# Fitting a nanobody to a bacterial class III aminotransferase

The starting design is a nanobody that rests its three binding loops, the CDRs, on a mostly helical patch of a bacterial class III aminotransferase.

Target: MAAMAARSEVLEVFAREVPYFNTFGGNPVSMAAAGAVLDVIEDEELMANAARVGTALRDELTRMAADDPRIGDVRGAGLYVGVEMVTDRESAGPDRAAAHDLVNAMRDRKVLISVCGAQGSVLKVRPPLVFSLSDVDWFCTEFADALRELR

Starting nanobody: QVQLQESGGGLVQAGGSLRLSCAASGTIDRIHIMGWYRQAPGKEREFVATIYRLGLAEYADSVKGRFTISRDNAKNTVYLQMNSLKPEDTAVYYCAVSLENVRILSDGTGYWGQGTQVTVSS

Numbering is sequential along each chain, and residues are the binder's unless marked as the target's. CDR2 lies against target Leu133, Ser134 and Asp137, CDR3 meets target Ser134 and Trp138, and CDR1 reaches target Asp145.

Every structure here, and every gain, loss or tie, is a computational estimate rather than a measurement. Each candidate modifies the running best, and its substitutions carry forward only if it improves on that design.

## Arginine 53 to tyrosine, asparagine 101 to tryptophan

Arg53's backbone hydrogen-bonds to target Asp137, while Asn101 in CDR3 bonds to target Ser134 and touches target Trp138. Does this candidate bind more tightly than the start?

Yes, it is predicted to, and becomes the running best. Tyr53 keeps the backbone bond, and Trp101 lies against target Asp137, Trp138 and Thr141. Its broad ring may outweigh the lost hydrogen bonds, though either substitution could be responsible.

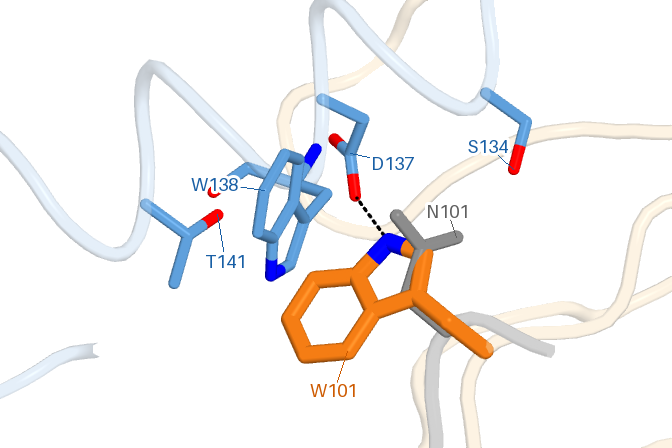
Asparagine 101 (gray) to tryptophan (orange), with target Ser134, Asp137, Trp138 and Thr141 in blue. In every panel, a dashed line is a polar contact in that particular model; the text goes by what most predictions agree on, which may be fewer bonds.

## Alanine 57 to aspartate, arginine 103 to isoleucine

Ala57 grazes target Leu133; Arg103 in CDR3 hydrogen-bonds to target Ser132 and forms a salt bridge with target Asp135. If the running best acquires these substitutions, which way does binding move?

Downward, the prediction says. Asp57 still only grazes, Ile103 finds no lasting partner, and the nanobody shifts. Losing the charge pair is a plausible cause.

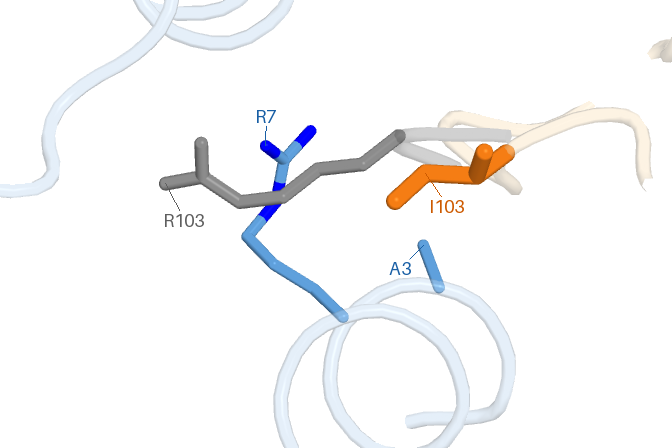
Arginine 103 to isoleucine near target Ala3 and Arg7, with the old binder overlaid on the new pose.

## Arginine 30 to serine, glycine 55 to asparagine

Arg30 in CDR1 pairs with target Asp145, close to the like-charged target Arg148; Gly55 brushes target Asp137. Is this candidate worse at binding?

Yes, it is predicted to be worse. Neither new residue holds a contact, although Arg103 now touches target Met4. The salt bridge may be worth more than the nearby repulsion costs.

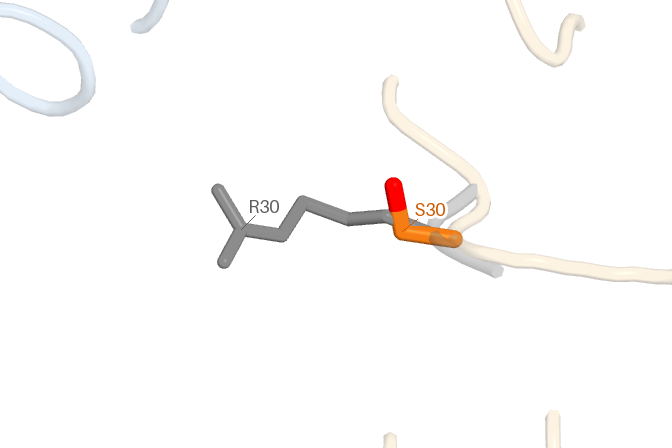
Arginine 30 to serine, with the old binder overlaid on the new pose and no target residue nearby.

## Leucine 54 to arginine, tryptophan 101 to tyrosine

Leu54 in CDR2 rests on target Asp137 and Cys140, its backbone bonded to the former; Trp101 covers target Asp137, Trp138 and Thr141. Does binding tighten?

Yes, computed binding tightens, and both substitutions enter the running best. Arg54 keeps leucine's contacts and adds a salt bridge to target Glu60. Tyr101 hydrogen-bonds to target Asp137 and Thr141 while staying against target Trp138. Both plausibly suit this acidic surface by combining packing with a polar tip.

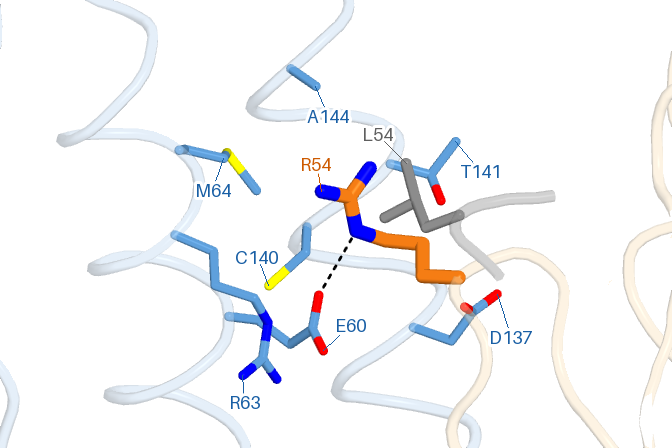
Leucine 54 to arginine, with target Glu60, Asp137 and Cys140.

## Arginine 54 to leucine, tyrosine 101 to arginine

Arg54 pairs with target Glu60, and Tyr101 bonds to target Asp137 and Thr141. Where would these replacements send binding?

Most likely downward, by the calculation. Leu54 touches target Glu60 but cannot match its charge. Arg101 meets target Trp138 and forms a salt bridge with target Asp137, apparently too little compensation.

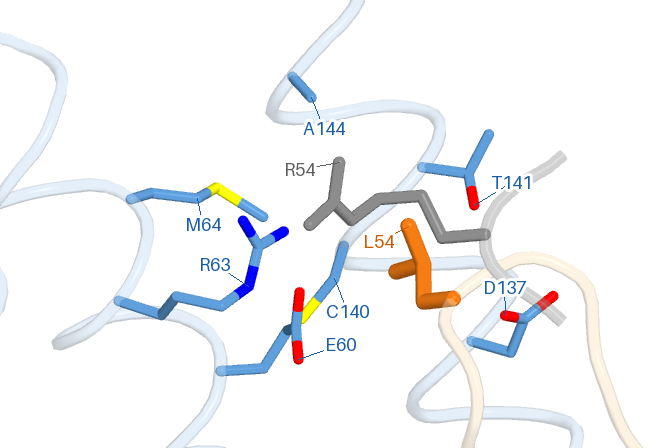
Arginine 54 to leucine, with target Glu60, Arg63 and Asp137.

## Arginine 54 to tyrosine, valine 102 to isoleucine

Arg54 spans target Glu60, Asp137 and Cys140, whereas Val102 only skims target Ser134. Is this candidate a poorer binder?

Yes, it is predicted to be far poorer. The nanobody cannot be placed reliably, so its contacts offer no explanation.

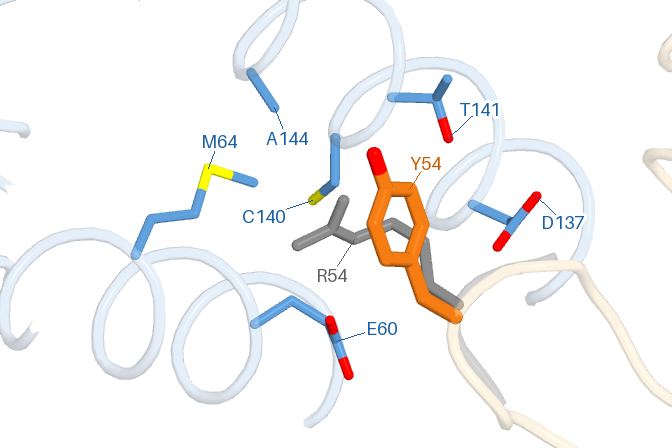
Arginine 54 to tyrosine, overlaid on the earlier pose beside target Glu60, Asp137 and Cys140.

## Tyrosine 53 to arginine, arginine 54 to leucine

Both old residues bond to target Asp137 through their backbones, and Arg54 also reaches target Glu60. Does restoring the starting residues strengthen binding?

No; modelled binding is weaker. The backbone bonds survive, but the bridge to target Glu60 disappears. A new one between Glu58 and target Arg52 seemingly fails to offset the changes.

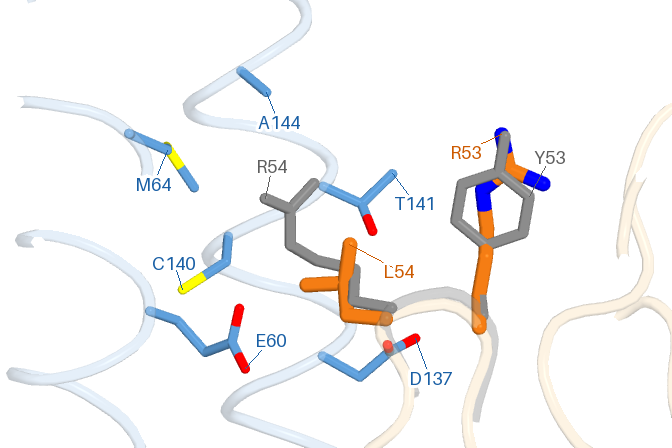
Tyrosine 53 to arginine and arginine 54 to leucine, with target Glu60 and Asp137.

## Tyrosine 53 to arginine, tyrosine 101 to glycine

Tyr53's backbone holds target Asp137, and Tyr101's ring lies on target Asp137 and Trp138. Which direction would binding take?

Steeply downward, in the prediction. Arg53 retains its bond, Gly101 loses steady contact, and the nanobody shifts, with His32 now bonding to target Asp137. Glycine probably removes packing and loosens the loop.

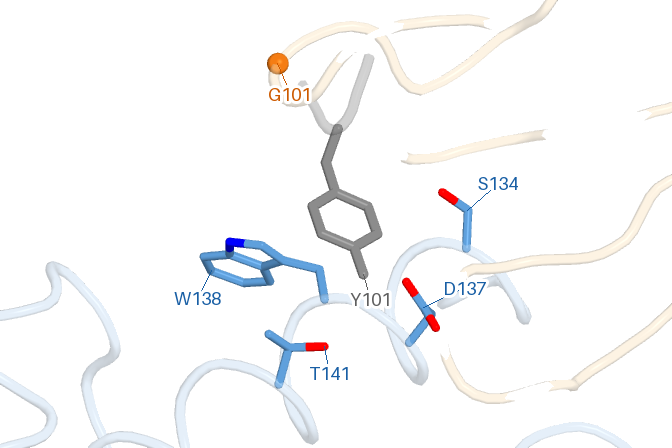
Tyrosine 101 to glycine, with target Asp137, Trp138 and Thr141.

## Tyrosine 52 to phenylalanine, arginine 54 to lysine

Tyr52 in CDR2 sits against target Leu133, Ser134 and Asp137; Arg54 pairs with target Glu60. Does binding suffer?

Yes, the predicted loss is large. Phe52 keeps the same neighbors, but Lys54, though positive, misses target Glu60. Lysine's shorter reach may be responsible, as may the missing tyrosine hydroxyl.

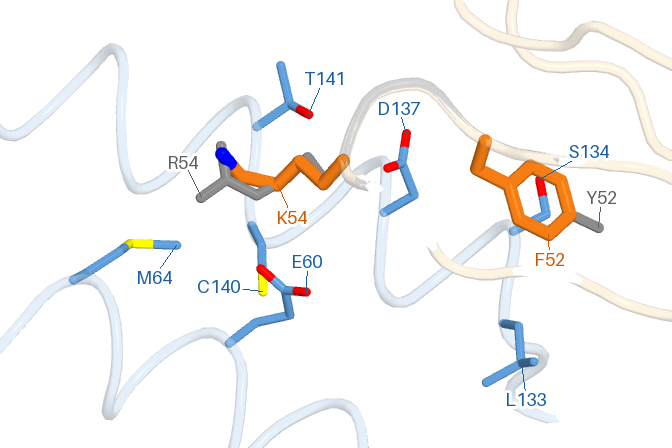
Tyrosine 52 to phenylalanine and arginine 54 to lysine near target Glu60, Leu133 and Asp137, with the old binder overlaid on the new pose.

## Arginine 54 to leucine, tyrosine 101 to asparagine

Arg54 bridges to target Glu60, while Tyr101 hydrogen-bonds to target Asp137 and Thr141. Does this candidate hold on more tightly?

No; computed binding is much weaker. Leu54 loses the bridge, and Asn101 bonds to target Ser134 instead, still touching target Trp138. Giving up side-chain bonds to both acids is probably costly.

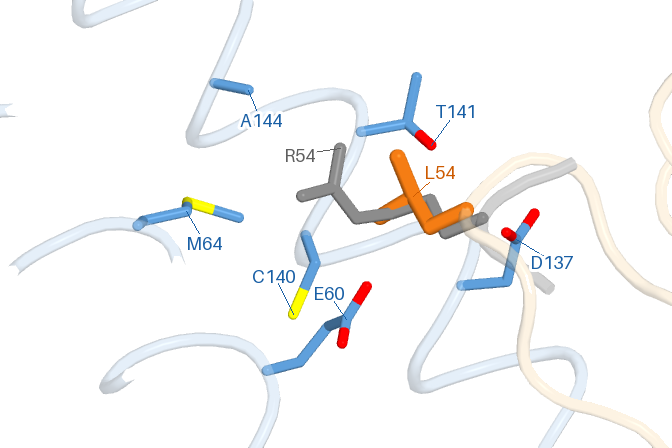
Arginine 54 to leucine, with target Glu60, Asp137 and Cys140.

## Arginine 54 to leucine, tyrosine 101 to histidine

The old residues again engage target Glu60, Asp137 and Thr141. With histidine accompanying the leucine, which way does binding go?

It is expected to fall. The bridge is lost, while His101 bonds to target Ser134 and Asp135 and touches target Trp138. The drop is smaller than with asparagine, the only difference between these candidates, perhaps because a ring fills the site better.

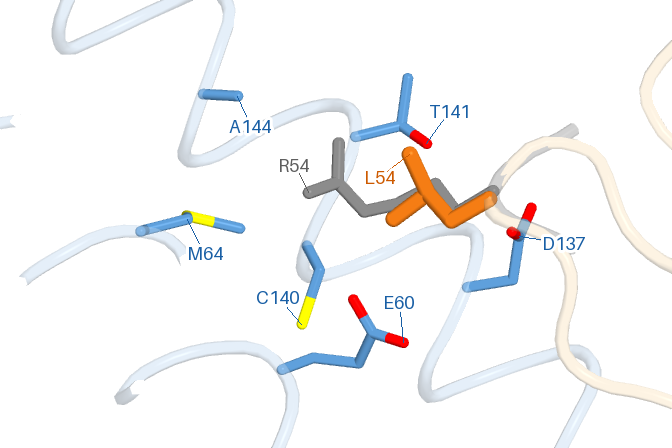
Arginine 54 to leucine, with target Glu60, Met64 and Asp137.

## Arginine 30 to glutamine, tyrosine 52 to asparagine

Arg30 pairs with target Asp145, and Tyr52 covers target Leu133, Ser134 and Asp137. Is this candidate weaker than the running best?

Yes, it is predicted to be far weaker. No dependable placement emerges, so blaming the lost charge or the lost ring remains guesswork.

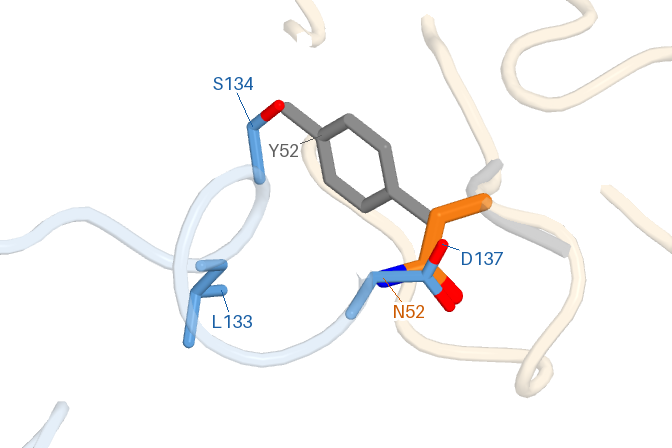
Tyrosine 52 to asparagine, overlaid on the earlier pose beside target Leu133, Ser134 and Asp137.

## Glycine 55 to lysine, arginine 103 to tyrosine

Gly55 has no lasting contact, while Arg103 pairs with target Asp135. Is binding tighter after these substitutions?

No; the modelled binding weakens. Neither newcomer engages the target, and Tyr101 loses its bond to target Thr141. As with isoleucine, removing the charge at 103 probably contributes.

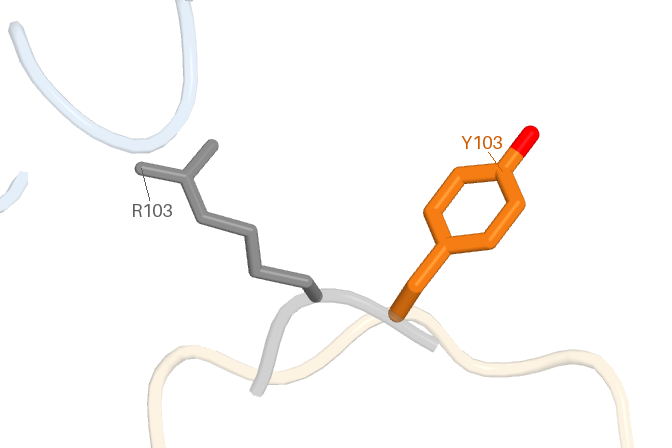
Arginine 103 to tyrosine, with the old binder overlaid on the new pose and no target residue nearby.

## Arginine 54 to tryptophan, glycine 55 to serine

Arg54 contacts target Glu60, Asp137 and Cys140; Gly55 sits free. How would binding respond?

It declines in the calculation. Trp54 spreads further, onto target Met64, Thr141 and Ala144, and hydrogen-bonds to that threonine; Ser55 brushes target Asp137. Broader packing apparently does not replace the salt bridge, though losing glycine's flexibility may also matter.

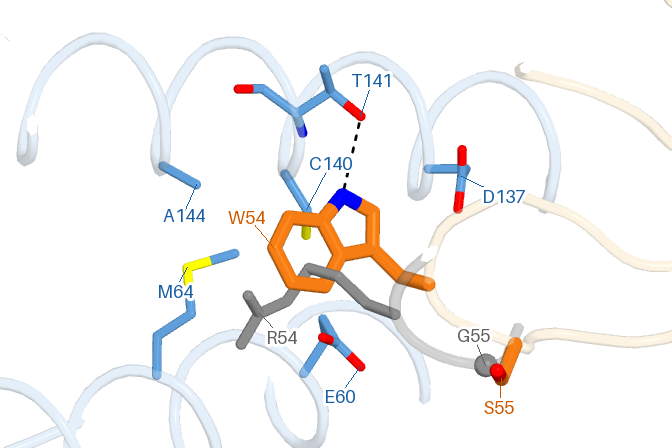
Arginine 54 to tryptophan and glycine 55 to serine, with target Glu60, Met64 and Thr141.

## Glycine 55 to alanine, tyrosine 101 to leucine

Gly55 lacks a steady partner, whereas Tyr101 engages target Asp137, Trp138 and Thr141. Is this candidate worse at binding?

Yes, by a wide predicted margin. Ala55 adds no contact, and Leu101 retains only target Trp138. Leucine's side chain cannot hydrogen-bond, a likely handicap here, and alanine may strain CDR2.

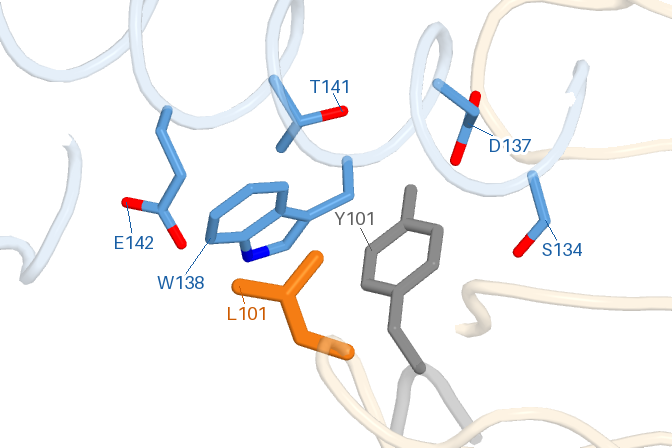
Tyrosine 101 to leucine, with target Asp137, Trp138 and Thr141.

## Histidine 32 to proline, tyrosine 101 to tryptophan

His32 in CDR1 skims target Asp137, and Tyr101 bonds to target Asp137 and Thr141. Does this candidate bind more tightly?

Yes, predicted binding improves, making this the running best. Pro32 still only skims, while Trp101 covers target Ser134, Asp137, Trp138 and Thr141 and hydrogen-bonds to the aspartate. Leu56 now meets target Glu60, and Glu58 pairs with target Arg52. Proline may stiffen CDR1 while the larger ring improves the fit, but their effects cannot be separated.

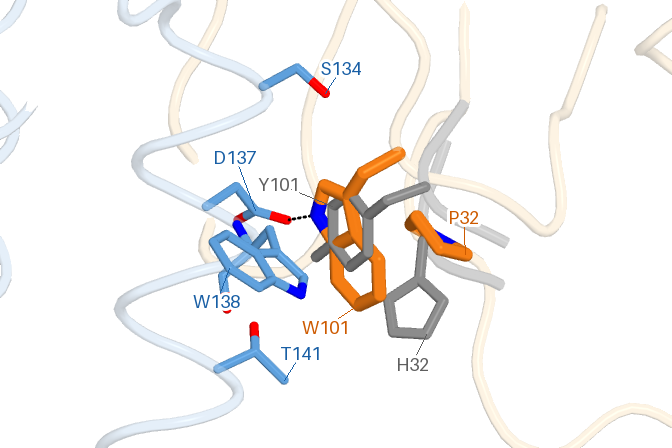
Histidine 32 to proline and tyrosine 101 to tryptophan, with target Asp137 and Trp138.

## Tryptophan 101 to serine, arginine 103 to asparagine

Trp101 lies across the helix bearing target Asp137; Arg103 engages target Val130, Ser132 and Asp135. Which way would these substitutions move binding?

Sharply downward, by the prediction. Ser101 manages a backbone bond to target Ser134 and contact with target Trp138, Asn103 disengages, and Val102 loses its backbone bond to target Ser134. CDR3 probably loses its grip without the ring and the charge.

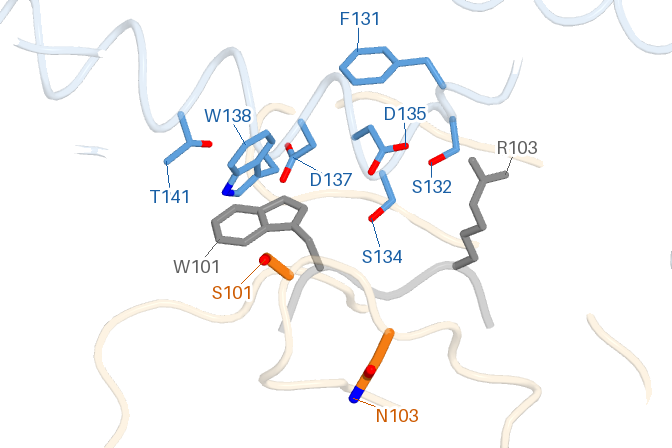
Tryptophan 101 to serine and arginine 103 to asparagine, with target Ser134, Asp135 and Trp138.

## Glutamate 100 to arginine, threonine 109 to asparagine

Neither of these CDR3 residues steadily touches the target. Is this candidate worse than the running best?

No, it is computed to be about equivalent, and the running best stands. Both new side chains also stay clear, which may explain the tie, although hydrogen bonds from Val102 to target Ser134 and Arg103 to target Val130 disappear.

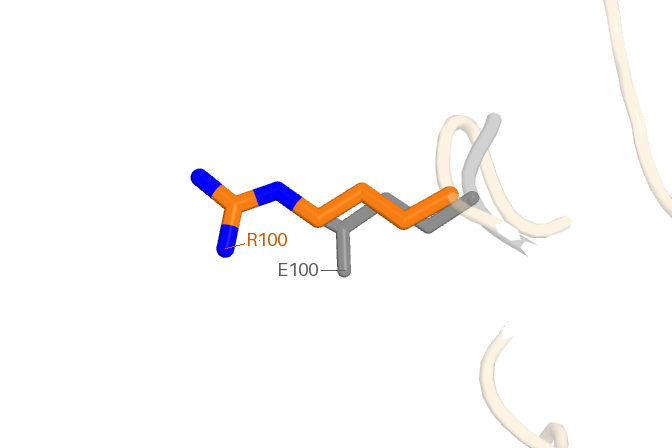
Glutamate 100 to arginine, with no target residue close enough to draw.

## What this target wants from a binder

The overall best is predicted to bind far better than the start, and its modelled interface is confident. It carries histidine 32 to proline, arginine 53 to tyrosine, leucine 54 to arginine and asparagine 101 to tryptophan.

Final nanobody: QVQLQESGGGLVQAGGSLRLSCAASGTIDRIPIMGWYRQAPGKEREFVATIYYRGLAEYADSVKGRFTISRDNAKNTVYLQMNSLKPEDTAVYYCAVSLEWVRILSDGTGYWGQGTQVTVSS

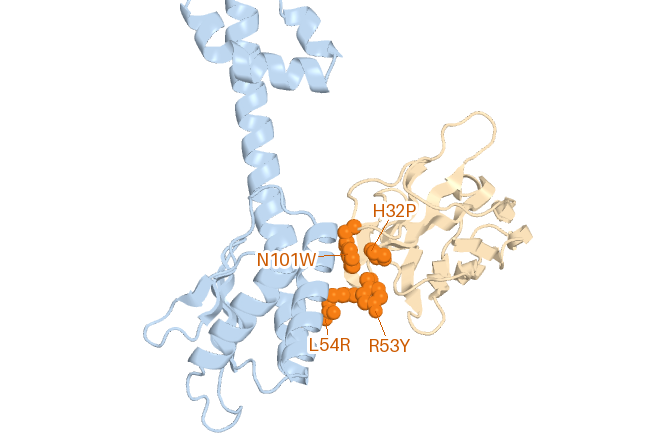
The final complex, with the target pale blue, the binder pale orange and the changed side chains as orange spheres.

The predictions favor a binder centered on target Asp137, held by the backbone at 53 and 54 and flanked by aromatic rings. They favor tyrosine at 52 and, at 101, a large ring that can donate a hydrogen bond, either tryptophan or tyrosine. Around that center they favor complementary charges: Arg54 for target Glu60, Arg103 for target Asp135, Arg30 for target Asp145 and Glu58 for target Arg52. Leu56 adds nonpolar packing.

Because substitutions come in pairs, individual contributions remain inferences, particularly for Pro32, Tyr53 and Gly55. Still, the predictions argue against small or aliphatic residues at 101, against neutralizing the interface arginines, and against trading Arg54 for a hydrophobic side chain or even lysine.